Biochemist: The target is a RidA/YER057c/UK114 family protein: MNIQRMQTNDRLSGAVSFGELVFLSGQVPTNRSLDVAGQTIEVLAKIDSLLAEAGSDRNRLLSAQIWLKNIEQDFAAMNQEWINWLPQDCAPARATVEARLASGDVLVEIMVIAARAS

The starting binder is a 117-residue nanobody: EVQLVESGGGLVQPGGSLTLSCAASGFTSKPVLMAWYRQAPGKKRELVAYISSSGYTNYMKSVKGRFTISRDNAKNSVYLQMNSLRAEDTAVYYCAALGRGEALYYWGQGTLVTVSS

Backbone model:
């Protein structure tokens, strides 16, 4: 059984593959002056990049966890960008919750598990 | 290769108007986000406005109601209509774009806007 790690530092790997599964670390926006819609767009672009590096793509999502700093305020805007990003009929199992995130200017964090392409 | 080319900067009186343009080329698919940033002398670069590929827009508080961002997907261009200009709007304005599946922004060279009597 092979474990492959991509974009690894002393603390975490950006992506880890194990067999047919790919696990991404939670992705946060770089440009934190954006509103939640902009932060979500940026996070999803980062997820696309990591999935591609790991031999996967947004058609192969299995699971997603979404954390929002202010769920009451931000759910609708985040969810609209999530829906815009998803391919038809490819929605993963998803949980969305409120949480205190690692930095006060981070409004959204998204972590996904996907299937590798053969 | 990806290129962003800004135009439309210049000298304008307070209360006046200017339209900035940014032509994007070299993207394999439409950018997911296009934005205008500005940098005044001695200040950090700051986001002015952005527009997503679906047409969602957002503006920094000080320009809301005065500036309008728009994009022409056929020309792969983004525009910033700046009205009711103030001295505080004086800056070099930069176009930025985020490509589909990319982690890094592309930047233009900047265009200077001076608001002065």
């Amino acid at each position: 059984m092979n474990i492959q790690r991509m974009q690894t530092n002393d603390r975490l790997s950006g992506a880890v593959s194990f067999g047919e599964l790919v696990f991404l670390s939670g992705q946060v926006p770089t440009n934190r002056s954006l509103d939640v819609a902009g932060q979500t767009i940026e996070v999803l672009a980062k997820i696309d990049s990591l999935l591609a590096e790991a031999g996967s793509d947004r058609n192969r999502l299995l699971s997603a966890q979404i954390w929002l700093k202010n769920i009451e305020q931000d759910f609708a805007a985040m969810n609209q960008e999530w829906i815009n990003w998803l391919p038809q009929d490819c929605a993963p199992a998803r949980a969305t919750v409120e949480a205190r995130l690692a930095s006060g200017d981070v409004l959204v964090e998204i972590m996904v598990i996907a299937a590798r392409a053969s | 290769e990806v290129q962003l080319v800004e135009s439309g900067g210049g000298l304008v009186q307070p209360g006046g108007s200017l339209t900035l343009s940014c032509a994007a080329s070299g993207f394999t698919s439409k950018p997911v986000l296009m934005a205008w940033y500005r940098q005044a002398p001695g200040k950090k670069r700051e986001l002015v406005a952005y527009i997503s590929s679906s047409g969602y827009t957002n503006y920094m508080k000080s320009v809301k109601g005065r500036f309008t961002i728009s994009r022409d997907n056929a020309k792969n261009s983004v525009y910033l209509q700046m009205n009711s200009l103030r001295a505080e709007d004086t800056a070099v304005y930069y176009c930025a774009a985020l490509g589909r599946g990319e982690a890094l922004y592309y930047w233009g060279q900047g265009t200077l806007v001076t608001v002065s009597s």

Where do they meet?

Structural biologist: On the target's helical surface around A37 to S49 and E81 to W85, beside loop residues N31, L34, D35 and R58. Numbering is sequential along each chain, with no antibody scheme.

In the binder, CDR1 residues V32 and L33 rest on target I41, while Y50, Y56 and N58 of CDR2 hydrogen-bond to target D35. In CDR3, L98 lies against target E42 and A45, Y105 hydrogen-bonds to E42, and R100 sits near target R58. Framework residues Y37 and L47 meet target N31 and L34. All structures and binding effects here are computational predictions, not measurements.

Biochemist: Call the best design so far the template. In the first trial, is E102I tolerated without loss of affinity?

Structural biologist: Yes, and predicted affinity even improves. The CDR3 glutamate grazes target A45 and K46, whereas isoleucine brushes S49. Binder Y105 gains packing against target N31, and binder Y56 loses its packing against D35. These small shifts offer no clear explanation. E102I joins the template.

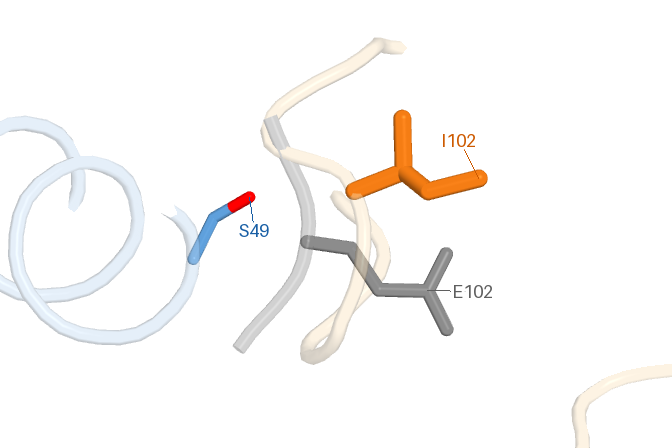
E102I near target S49, with the old side chain gray, the new one orange and the target blue. Dashes in these pictures mark polar contacts in a single prediction; only those that persist from model to model count as bonds in the text.

Biochemist: Would K30I/G99A bind less well than that template?

Structural biologist: No, it is predicted to bind better. Neither position, in CDR1 and CDR3 respectively, keeps steady target contact before or after. Binder A103 now rests on target A45, while binder Y105 loses its hydrogen bond to E42. The benefit may come indirectly, through loop shape. Both changes carry forward.

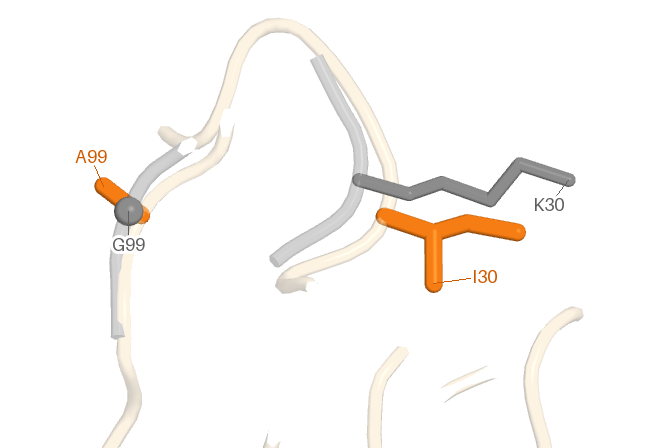
K30I/G99A, with no target residue close enough to draw.

Biochemist: Might L33W/Y50L/Y56N be expected to bind more poorly?

Structural biologist: Yes, far poorer binding is expected, with no reliable placement on the target. The changes add bulk against target I41 and remove both CDR2 tyrosines that hydrogen-bond to D35. Crowding or lost bonding could be responsible.

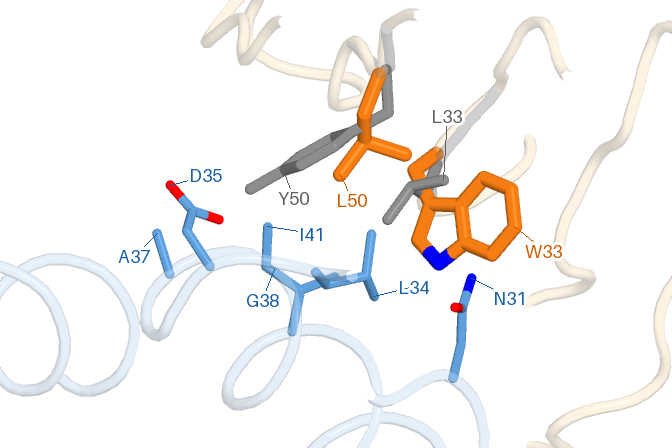
L33W and Y50L overlaid on the template pose, near target L34, D35, G38 and I41.

Biochemist: True or false: S54L alters binding very little.

Structural biologist: False; predicted binding deteriorates sharply. This CDR2 serine only skims target N84, and with leucine the binding mode becomes uncertain. A branched, nonpolar side chain may be a poor neighbour for that polar amide.

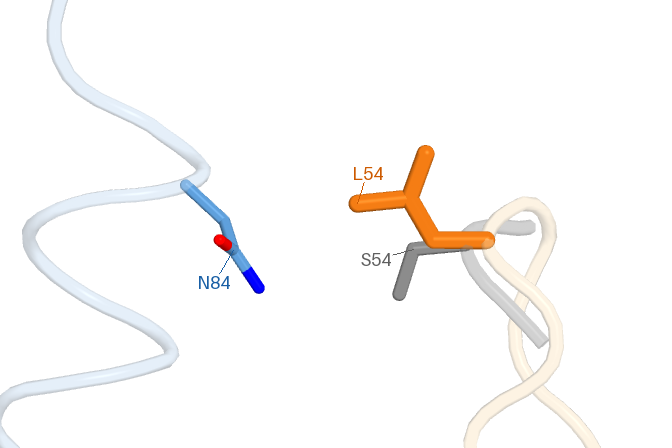
S54L overlaid on the template pose, beside target N84.

Biochemist: Does Y56F/G101I/I102V bind more tightly or more loosely?

Structural biologist: Much more loosely, by prediction, and without a dependable pose. Phenylalanine lacks the hydroxyl that Y56 offers target D35. Both CDR3 positions lightly touch target S49 in the template, and replacing glycine may restrict that loop. The effects cannot be separated.

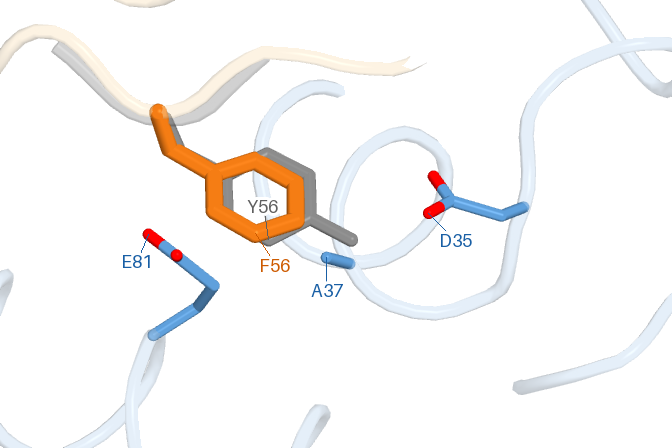
Y56F overlaid on the template pose, near target D35, A37 and E81.

Biochemist: Summarise the binding consequence of Y50H/Y56F/Y105S.

Structural biologist: Greatly reduced binding in the model, with no settled arrangement. Binder Y50 normally covers target L34, D35 and G38, hydrogen-bonding to D35 and the G38 backbone. Histidine may not reach as far. The variant also gives up the Y56 hydroxyl and the Y105 ring that lies on target E42.

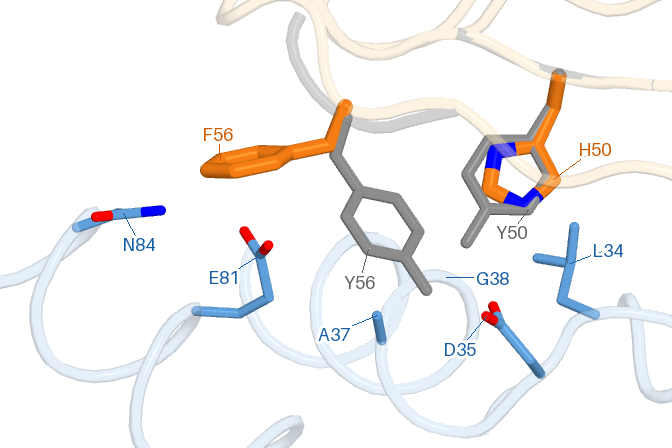
Y50H and Y56F overlaid on the template pose, near target L34, D35, A37 and G38.

Biochemist: Is Y105K alone tolerated without loss of affinity?

Structural biologist: No, predicted affinity falls steeply. Lysine could in principle pair with target E42, but no trustworthy pose emerges. An opposite charge apparently cannot replace the broad packing surface of this CDR3 tyrosine.

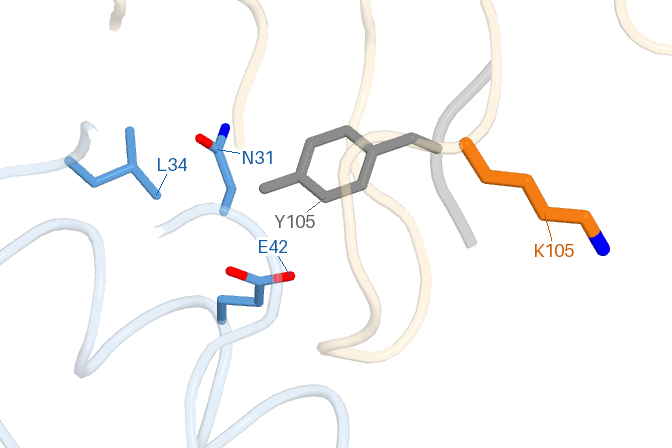
Y105K overlaid on the template pose, near target N31, L34 and E42.

Biochemist: Would Y105D bind less well than the template?

Structural biologist: Yes, far less well in the prediction, and its placement is unclear. Aspartate could repel target E42, but since either charge fares badly, losing the tyrosine is the simpler explanation.

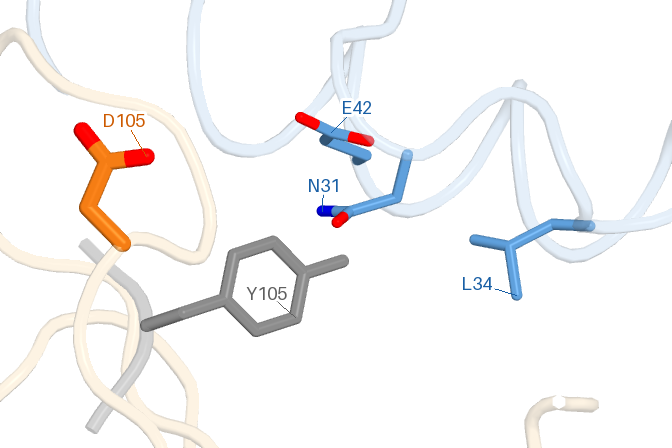
Y105D with target N31, L34 and E42.

Biochemist: Might S54Q/Y56L/N58K be expected to bind more poorly?

Structural biologist: No; predicted binding is similar, so the template stays. In CDR2, glutamine skims target N84 as serine does. Leucine loses the tyrosine's bond to target D35 and only grazes A37, I41 and E81, while lysine replaces asparagine's hydrogen bond to D35 with a salt bridge. Binder Y37, the G101 backbone and Y105 gain hydrogen bonds to target S33, S49 and E42, respectively. Gains may offset losses.

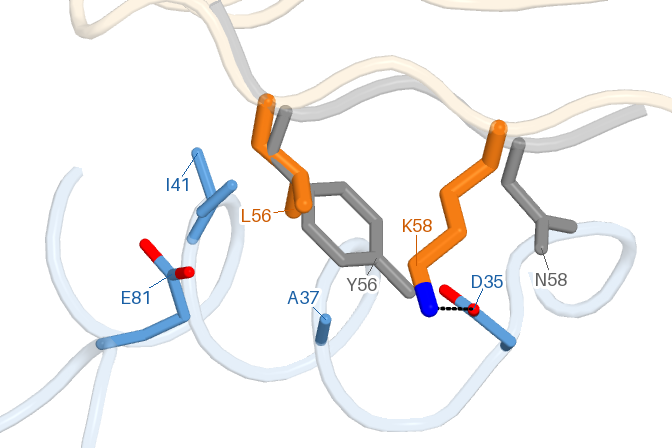
Y56L and N58K with target D35, A37, I41 and E81.

Biochemist: True or false: S54N/N58H makes little difference to binding.

Structural biologist: False; modelled binding deteriorates. Asparagine sits more snugly against target N84 than serine does, and histidine preserves both packing and hydrogen bonding with target D35. The contacts do not explain the decline.

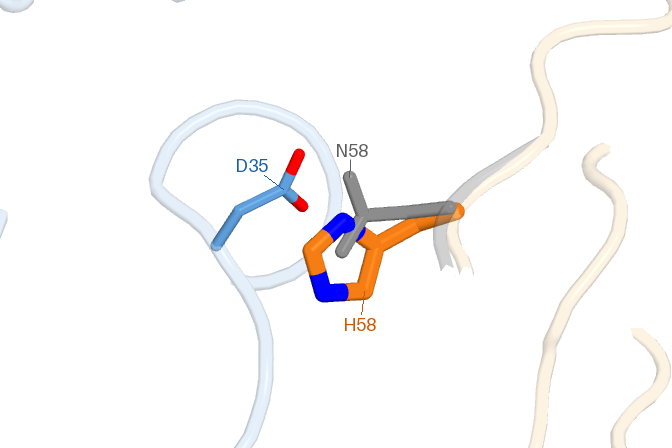
N58H beside target D35.

Biochemist: Is binding tighter or looser with S29F/N58H/Y105E?

Structural biologist: It is predicted to be much looser, with no well-defined complex. S29 in CDR1 has no lasting target contact, and histidine at 58 can bond to target D35. I suspect Y105E, which swaps the ring on target E42 for a like charge, though this trial does not isolate it.

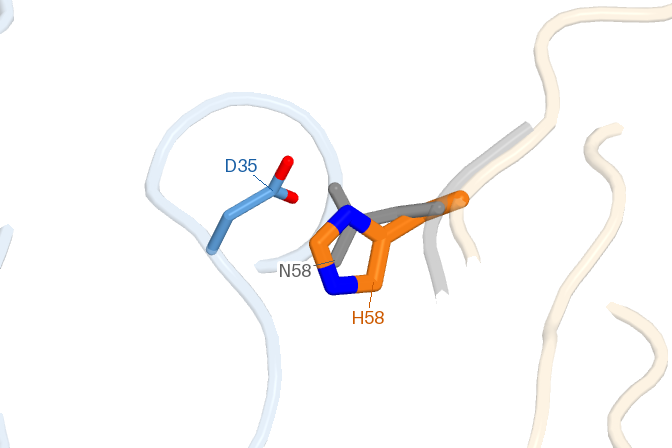
The N58H change in this variant, with target D35.

Biochemist: Sum up what L33I/Y50Q/Y56W does to binding.

Structural biologist: A large predicted reduction, leaving the new contacts uncertain. Isoleucine alters the shape presented to target I41, and both tyrosines bonding to target D35 are replaced. Disturbing that CDR2 patch is a plausible cause.

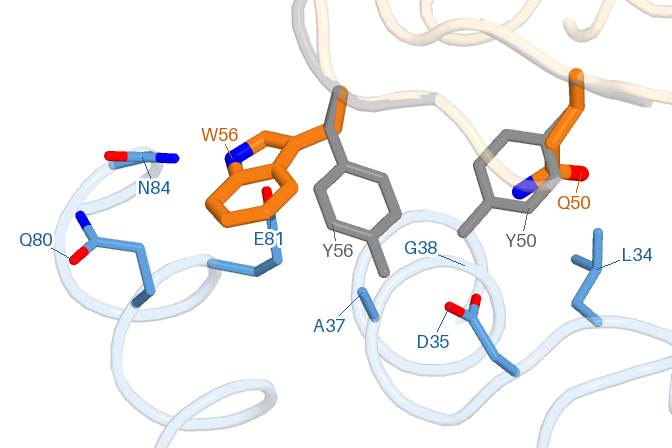
Y50Q and Y56W overlaid on the template pose, near target L34, D35, A37, G38 and E81.

Biochemist: Is G101L tolerated without loss of affinity?

Structural biologist: Yes, with predicted affinity about unchanged. Glycine just brushes target S49; leucine lies against D48 and hydrogen-bonds to S49 through the backbone. This part of CDR3 seems to have room, but extra contact brings no clear benefit, and the template keeps glycine.

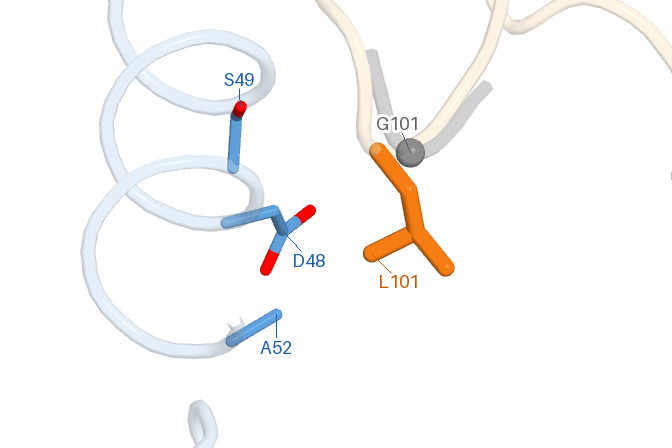
G101L with target D48, S49 and A52.

Biochemist: Would Y50M/G101S bind less well?

Structural biologist: Yes, far less well by computation, without a convincing pose. Methionine cannot reproduce the tyrosine's ring or its hydrogen bonds to target D35 and G38. Since binder position 101 accepts leucine, Y50M is the likelier cause, although serine may behave differently.

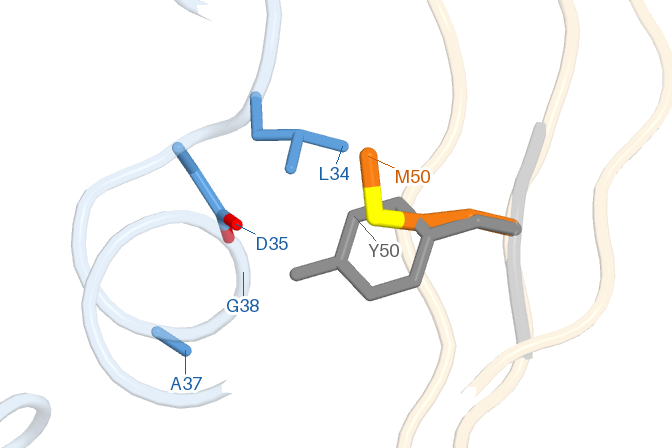
Y50M overlaid on the template pose, near target L34, D35, A37 and G38.

Biochemist: Should we expect poorer binding from Y56N/Y105R?

Structural biologist: Yes, much poorer binding is expected, and the geometry is unresolved. The binder loses the rings resting on target A37 and E42. This fits the idea that positive charge cannot substitute for Y105, though Y56N may contribute.

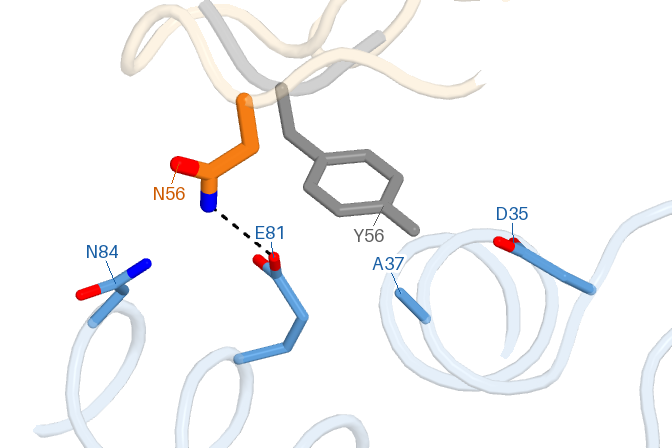
Y56N with target D35, A37, E81 and N84.

Biochemist: True or false: A103D leaves binding much as it is.

Structural biologist: False; computed binding deteriorates greatly. This CDR3 alanine nestles against target A45 and K46. Aspartate keeps only the K46 contact and forms no salt bridge, although the binder's G101 backbone gains a hydrogen bond to target S49. Partly burying an unpaired charge may be the cost.

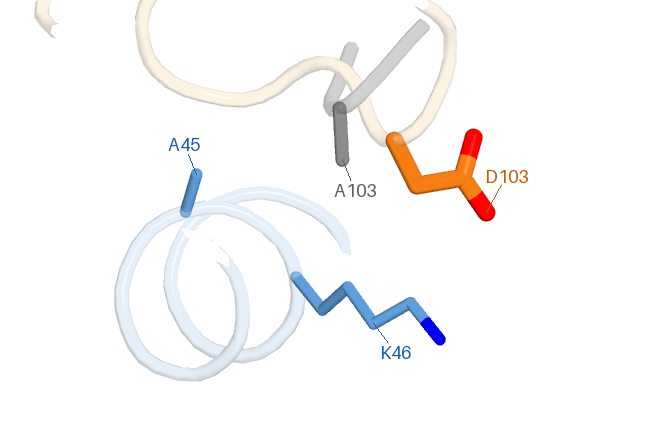
A103D with target A45 and K46.

Biochemist: Does V32I/L33F/N58K hold the target more tightly or more loosely?

Structural biologist: Far more loosely, the prediction says, with no secure placement. Both CDR1 side chains on target I41 grow larger. Lysine at 58 pairs with target D35 in an earlier, tolerated combination, so crowding around I41 seems more likely to blame.

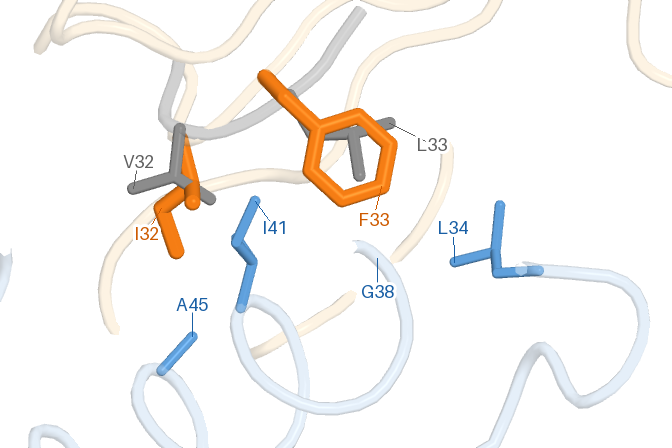
V32I and L33F with target L34, G38, I41 and A45.

Biochemist: Summarise the binding consequence of S29G/N58H/R100Y.

Structural biologist: Enhanced binding is predicted, and this becomes the template. Binder R100 places a positive charge near target R58; tyrosine instead settles against target L44, A45 and W85. Histidine maintains the contacts with target D35, binder position 29 still makes no steady contact, and Y105 regains its hydrogen bond to target E42. Trading repulsion for hydrophobic packing is a plausible explanation, but R100Y is not tested alone.

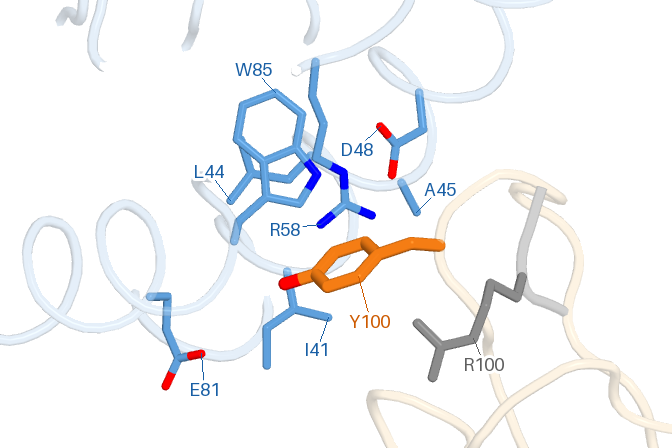
R100Y with target residues including L44, A45, R58 and W85.

Biochemist: On that template, is H58F/L98R tolerated without loss of affinity?

Structural biologist: No, predicted affinity drops heavily and the pose becomes unreliable. Phenylalanine cannot supply histidine's hydrogen bond to target D35, and arginine puts a long, charged chain where leucine fits against target E42 and A45. Either could be costly.

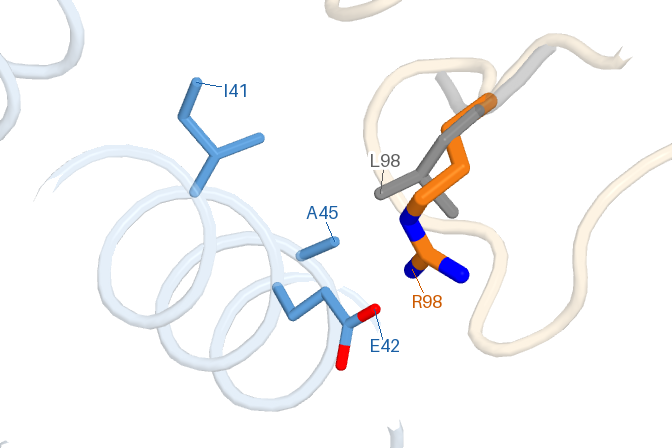
L98R overlaid on the template pose, near target I41, E42 and A45.

Biochemist: Which design is best overall?

Structural biologist: The one carrying S29G/K30I/N58H/G99A/R100Y/E102I: EVQLVESGGGLVQPGGSLTLSCAASGFTGIPVLMAWYRQAPGKKRELVAYISSSGYTHYMKSVKGRFTISRDNAKNSVYLQMNSLRAEDTAVYYCAALAYGIALYYWGQGTLVTVSS

It is predicted to bind far better than the start, with moderate confidence in its interface.

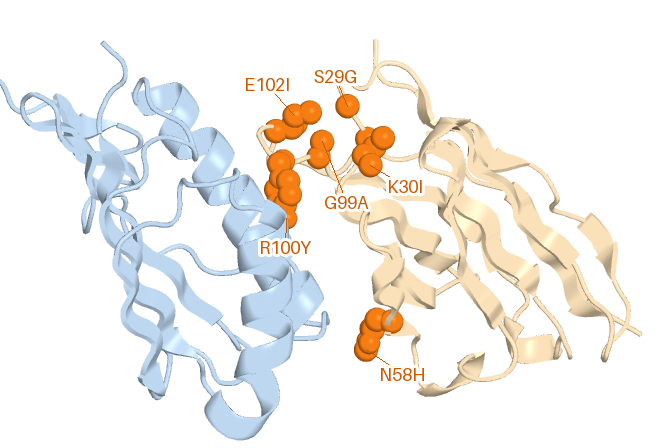
The final complex, with the target pale blue, the binder pale orange and side chains that differ from the start as orange spheres.

Biochemist: What does this target want from a binder?

Structural biologist: The predictions favor hydrogen-bond donors around target D35, supplied by binder Y50, Y56 and H58. Every variant lacking Y50 fares badly, though always with other changes present. Positions 56 and 58 allow some exchange, since leucine and lysine are tolerated there alongside S54Q. At the edges, binder Y37 and S54 offer hydrogen bonds to target N31 and N84.

Along the helices, they favor well-fitted, uncharged side chains: binder V32 and L33 on target I41, L98 on target E42 and A45, Y100 on target L44, A45 and W85, and a small A103 by target K46. Binder Y105 on target E42 has particularly direct support.

They disfavor charge at binder position 105, aspartate at 103 and leucine at 54, and less certainly extra bulk at 32 and 33 or arginine at 98. Avoid giving up good packing merely to place an opposite charge near a target residue.